# A nanobody interface on an HxlR-family regulator

This site asks a binder to cover exposed hydrophobic side chains while also satisfying the acids and amides that lie among them. It is a mostly helical surface on an HxlR-family transcriptional regulator from Hyphomicrobiales, and the binder is a 119-residue nanobody. No design here has been made or tested; structures and binding effects alike are computed.

Target sequence: MTIPTRPDGKTPLLSSTPAFENDGDGSCPIREVLDRVGDTWSILVIFNLQEGSMRFNALRRTIEGISQRMLTVTLRSLERDGLVSRHVRPTSPPEVEYSLTELGHSLALPIDVLGQWAVRNRDLLRDARSRFDGSIE

Starting nanobody: QLQLVESGGGLVQPGGSLRLSCEASGFTFSKYTMYWYRQAPGKQRELVAFITSRGTGIYADSVKGRFTISRDNAKNTVYLQMNSLRPEDTAIYYCAKRNVRGWDIVVYWGKGTPVTVSS

The two are predicted to dock like this:
Amino acid sequence: MTIPTRPDGKTPLLSSTPAFENDGDGSCPIREVLDRVGDTWSILVIFNLQEGSMRFNALRRTIEGISQRMLTVTLRSLERDGLVSRHVRPTSPPEVEYSLTELGHSLALPIDVLGQWAVRNRDLLRDARSRFDGSIE
Amino acid sequence: QLQLVESGGGLVQPGGSLRLSCEASGFTFSKYTMYWYRQAPGKQRELVAFITSRGTGIYADSVKGRFTISRDNAKNTVYLQMNSLRPEDTAIYYCAKRNVRGWDIVVYWGKGTPVTVSS
């Protein structure tokens, strides 16, 4: 019931807790997520599948600069992490489509918040960099 | 030619319910994810919920369990059922469609429908 404070100081101190619980092996949940999906190609695939399923070549055309090998690796990684599903449609010839899972779509929410922050603060960030880089004559 | 027309906003008491509608035209509605955003006075527009072309709804944490998004592809209409409304839900609610190409995300907005939650 009592709240400790610093002794200025002679009063008791408040207790503290970590902001995020670690796993039993000490790993941080934020680090685990960033390690799994924190590359540019993964984010681009998520962004472009947010609107609907796409075939491999459509994704490759929409994501400028991605190679066939890199898109293959990225899609496998996202599928392994449960963020993307691969579907074979019974057409002639057979069509393979990729879509986000529900978990994959849910990741778009925090990414959108980060993106909006980046857009809002773009000029401030660029100005700060310019002052740092060019402030010394 | 793309149009998004919201309706169903109004004044409601805390704990009440409203159902918003958004009629869409000018694109193949059934193929696209549809979005609801809101903007409270003096705040940035924020994503509330979206519904995939397959009908899966995804929600911001602040509304999860209280709001339900749905769509009727025959009517080109997306709905937002808002239950257990709170004063902090007061905002203008916007229907939206996104076009995404690489890093370029363009959002097409409706005119908005105001929702006020107060006693």

Numbering runs sequentially along each chain and follows no antibody scheme. Each step edits the best design so far, and its edits carry forward only if predicted binding improves.

## CDR3 and the adjoining face of CDR2

Step 1 places R98→N and R101→T in the starting nanobody, and predicted binding shifts sharply for the worse. Before the edits, CDR3 residue R98 forms a salt bridge with target D112, while binder R101 rests against target T62. Both replacements are shorter and neutral, and asparagine cannot supply the charge pairing. The variant has no reliable bound pose, however, and the loss cannot be divided between the edits.

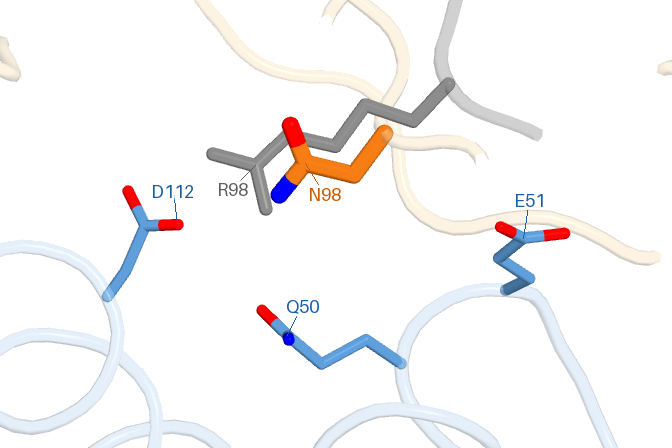
R98→N is shown near target Q50, E51 and D112, with the old side chain gray, the new one orange and target residues blue. Each close-up shows one of several predicted models, with close polar atoms joined by dashes; a bond that most other predictions lack is treated as absent in the text.

With F50→G and R98→N in place in step 2, modelled binding is far weaker than for the starting design. Binder F50, in CDR2, lies against target Q50, H105 and L109, and glycine leaves no side chain to cover them. The charge at binder position 98 is also gone again. Either change could plausibly explain why the complex is no longer placed with confidence.

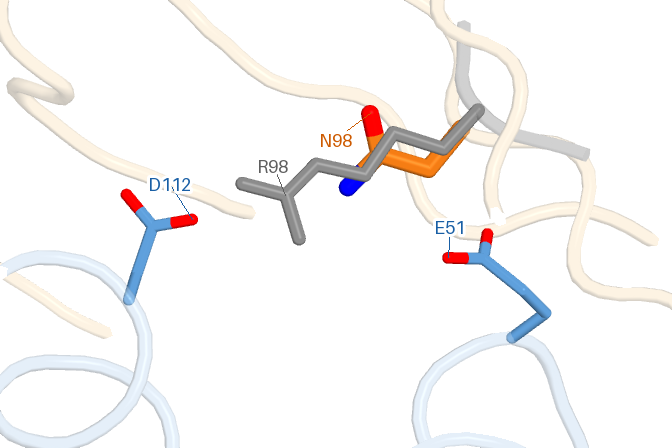
R98→N appears beside target E51 and D112, with the variant laid onto the earlier design's pose.

Step 3, W103→F, is predicted to roughly preserve affinity. The CDR3 tryptophan covers a largely nonpolar patch made of target T40, I43, L44 and F47. Phenylalanine reaches all of these except I43. Elsewhere, binder L47 loses contact with target L109, and the backbone of binder G102 loses its hydrogen bond to target N48. A smaller nonpolar ring appears adequate here, but it brings no gain, so tryptophan stays.

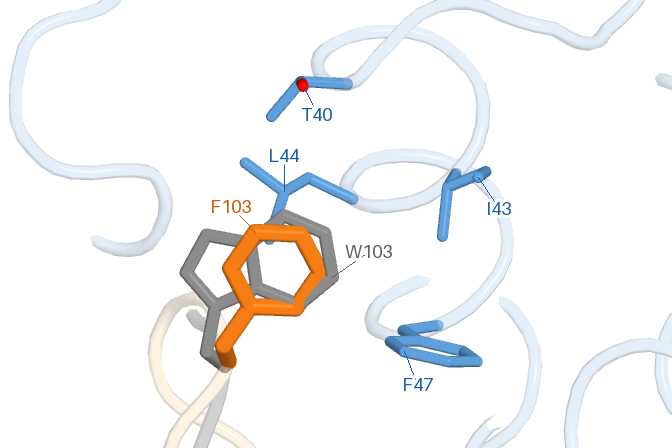
W103→F is drawn with target T40, I43, L44 and F47.

Step 4 examines V100→L, which greatly diminishes computed binding. In CDR3, V100 fits against target F47, N48 and E51. Leucine is also hydrophobic, but it is longer and branches farther from the backbone. The space may therefore suit only a compact side chain, although there is no dependable pose of the variant to confirm crowding.

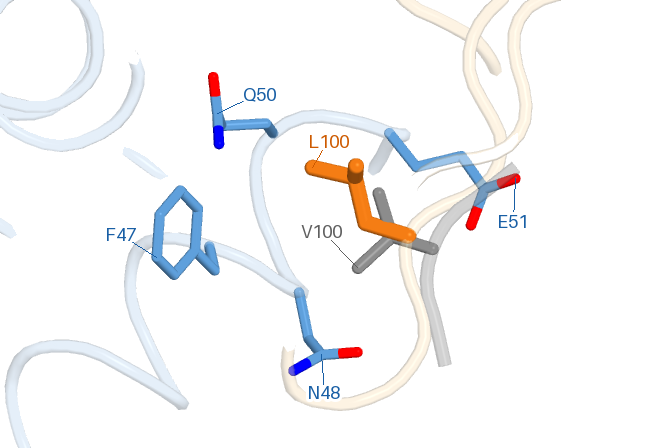
V100→L is shown among target F47, N48, Q50 and E51.

After R98→Y in step 5, expected binding is much reduced, and the model settles on no convincing complex. This time the CDR3 arginine is the only residue changed. Tyrosine offers bulk and a hydroxyl but no positive charge for target D112, which suggests that the salt bridge matters. The starting design remains the best design so far.

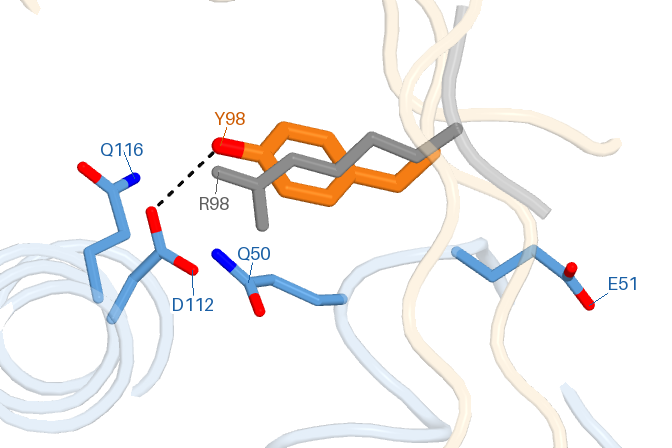
R98→Y is drawn near target Q50, E51, D112 and Q116.

## CDR1, CDR2 and the tip of CDR3

The T33→N variant of step 6 is predicted to associate less readily than the best design so far. In CDR1, T33 hydrogen-bonds to the backbone of target Q50 and lies against target E51, with which it also shares a main-chain hydrogen bond. Asparagine is polar too, but its longer, flat amide may fit this close approach less well than threonine does. Its own contacts cannot be assigned reliably.

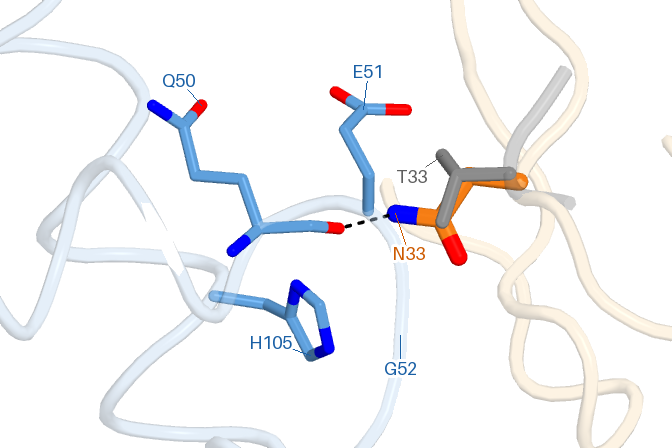
T33→N is shown with target Q50, E51, G52 and H105.

Step 7 puts R54→Y and G102→N into the best design so far, with a large unfavorable shift in predicted binding. In CDR2, R54 only grazes target S99, whereas the backbone of CDR3 residue G102 hydrogen-bonds to target N48. One edit removes a charge, and the other adds a side chain to a loop lying close to the target. Without a trustworthy pose, the contacts do not reveal which is costly.

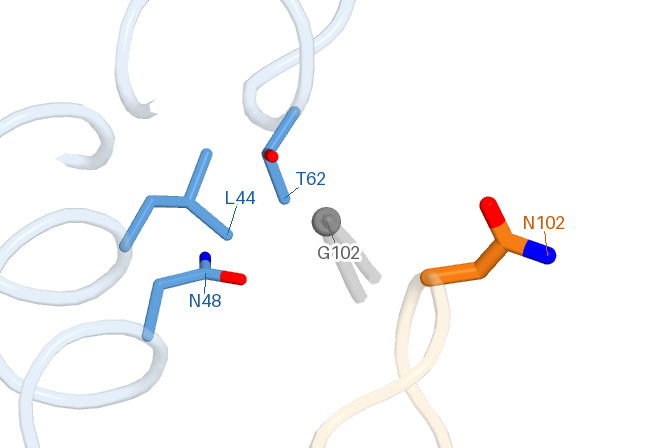
G102→N is drawn beside target L44, N48 and T62.

With T56→N in place in step 8, computed binding is weaker than for the best design so far. The CDR2 threonine leans on target E102. Asparagine lacks its methyl group and branching near the backbone, so poorer packing is a possible cause, though the variant's placement is too uncertain to show it.

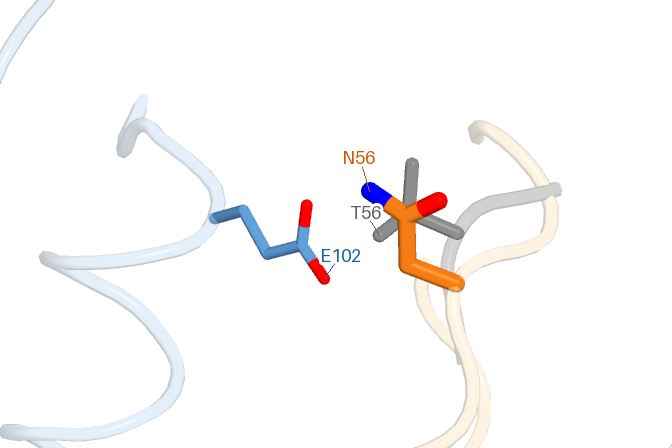
T56→N is shown next to target E102.

Step 9 combines Y35→F with G102→D and is predicted to lower affinity greatly. In CDR1, Y35 hydrogen-bonds to target Q50 and E51, and phenylalanine lacks the hydroxyl for this. The aspartate in CDR3 meanwhile brings a negative charge to where glycine meets target N48. Either could hurt, and no credible complex emerges to distinguish them.

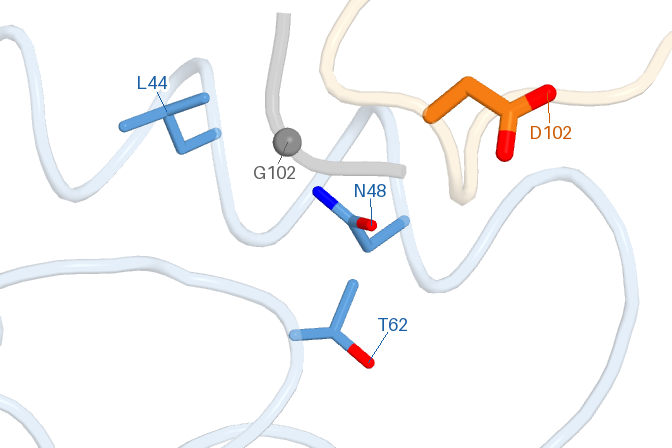
G102→D appears near target L44, N48 and T62, with the variant superimposed on the earlier design's pose.

Step 10 examines Y59→L together with G102→K, and modelled binding is greatly diminished. Binder Y59, in CDR2, makes only glancing contact with target L109, though its ring could help support the nanobody itself. Lysine adds a long, charged side chain where CDR3 approaches target N48. The bound arrangement is unresolved, and so is the cause of the loss.

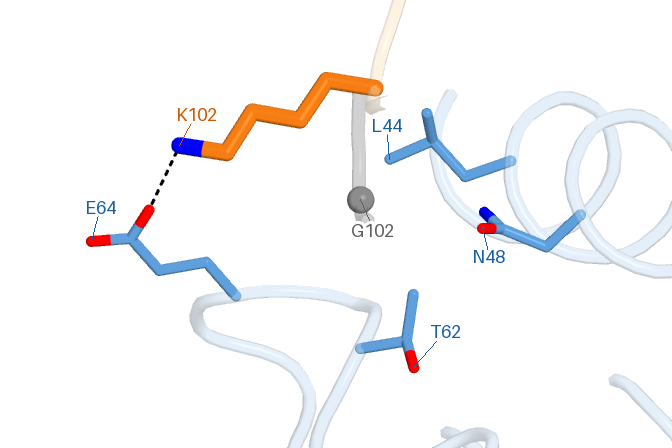
G102→K is drawn with target L44, N48, T62 and E64.

After R98→Y and G102→R in step 11, predicted binding is much reduced, with no well-defined pose. R98→Y, which removes the charged partner of target D112, already causes a large loss alone. An arginine farther along CDR3 does not rescue it, and that arginine's own effect remains unknown.

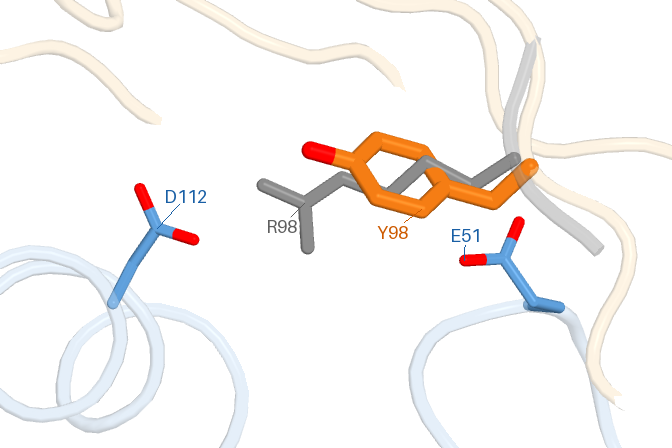
R98→Y appears beside target E51 and D112, with the variant overlaid on the earlier design's pose.

The Y59→H variant of step 12 is expected to associate about as readily as the best design so far. Like tyrosine, histidine merely brushes target L109, consistent with a peripheral role for this CDR2 position. Binder R101 gains a hydrogen bond to the backbone of target R61, but no clear benefit follows and the edit is not kept.

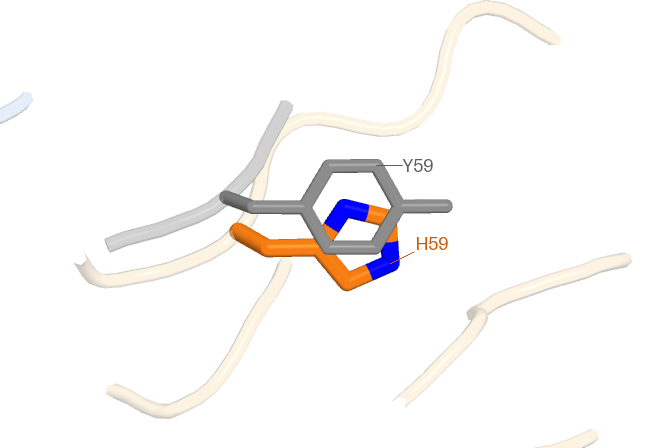
Y59→H is shown with no target residue close enough to be drawn.

Step 13 places W103→Y in the best design so far, still the starting sequence, and predicted binding shifts strongly for the worse. The variant cannot be positioned with confidence on target T40, I43, L44 and F47, the patch that tryptophan covers. Since phenylalanine is tolerated, smaller ring size is an unlikely explanation. More probably, the hydroxyl at the tip of tyrosine finds no room or no polar partner there.

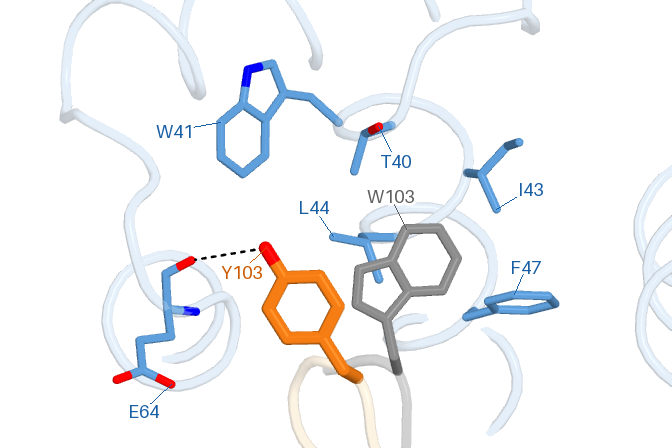
W103→Y is drawn among target T40, W41, I43, L44, F47 and E64.

## The target's loops and strands

With S53→Y and R54→K in place in step 14, predicted binding is far stronger than for the best design so far, and both edits carry forward. The original CDR2 serine has no consistent contact with the target. Tyrosine reaches across to lie against target E51, G52, S53, S99 and H105, and it hydrogen-bonds to the backbone of target L49 and L100. Next to it, binder K54 hydrogen-bonds to target S99, which arginine only skimmed.

Tyrosine seems well suited to this spot, with a ring to fill unused space and a hydroxyl that can pair with exposed main chain. Neither edit is tried alone, however, so the gain belongs to the pair.

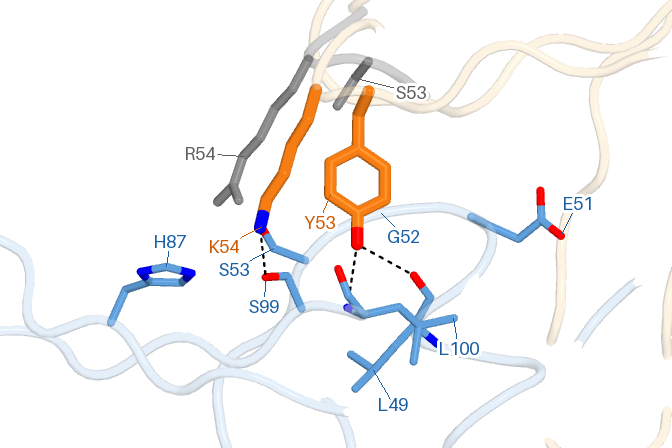
S53→Y and R54→K are shown with target L49, E51, G52, S53, H87, S99 and L100.

Step 15 adds G102→Q to that design and is predicted to enhance affinity, so it is kept. In the step 14 design, binder G102 shares a main-chain hydrogen bond with target T62. Glutamine instead rests on target E64 and hydrogen-bonds to its backbone, while binder I58 loses contact with target S106. A long, neutral side chain may have the reach to engage this target loop without adding charge.

Glycine is therefore not essential at binder position 102. The earlier replacements there all come with a second edit and lack the new CDR2 residues, so they cannot be compared directly with glutamine.

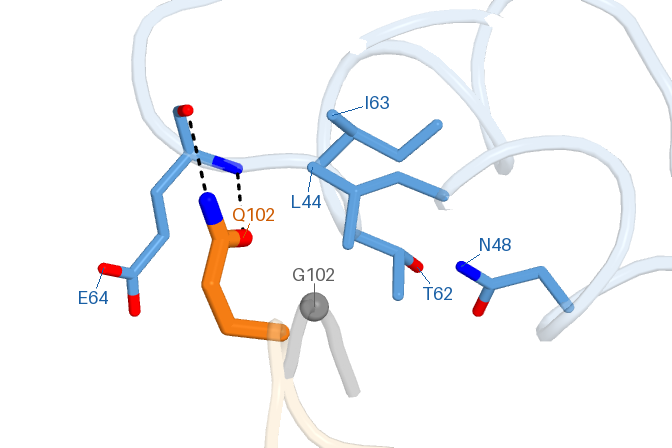
G102→Q is drawn near target L44, N48, T62, I63 and E64.

## The whole interface

The best design overall carries S53→Y, R54→K and G102→Q. It is predicted to bind far better than the start, and its interface is modelled with confidence.

Final nanobody: QLQLVESGGGLVQPGGSLRLSCEASGFTFSKYTMYWYRQAPGKQRELVAFITYKGTGIYADSVKGRFTISRDNAKNTVYLQMNSLRPEDTAIYYCAKRNVRQWDIVVYWGKGTPVTVSS

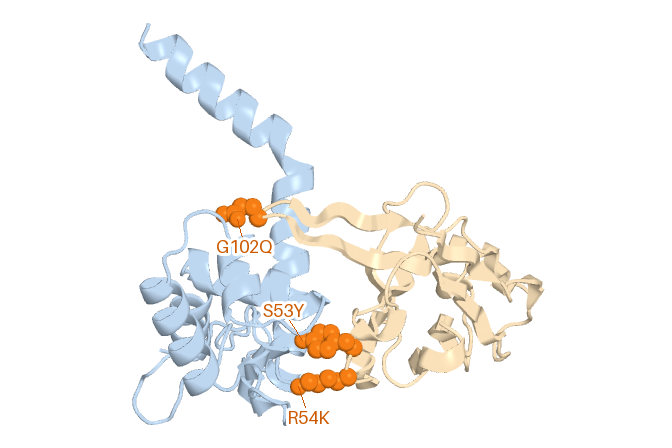
The final complex is shown with the target pale blue, the binder pale orange and the side chains from S53→Y, R54→K and G102→Q as orange spheres.

The predictions favor a binder that combines nonpolar cover with hydrogen bonds to the target's backbone. In CDR3, they favor tryptophan or phenylalanine at 103 and a compact valine at 100, which join binder I105 around target F47. They also favor glutamine at 102, reaching target E64, and arginine at 98, which pairs with both target E51 and D112 in the final model.

In CDR2, the preferred combination is Y53 with K54, engaging target L49, S99 and L100, while binder F50 and I58 cover target H105 and L109. In CDR1, the hydroxyl-bearing T33 and Y35 meet target Q50 and E51.

The binder substitutions that the predictions advise against are tyrosine at 98 or 103, leucine at 100, and asparagine at 33 or 56. Removing the binder's F50 ring or Y35 hydroxyl also looks risky, although that evidence comes only from paired edits.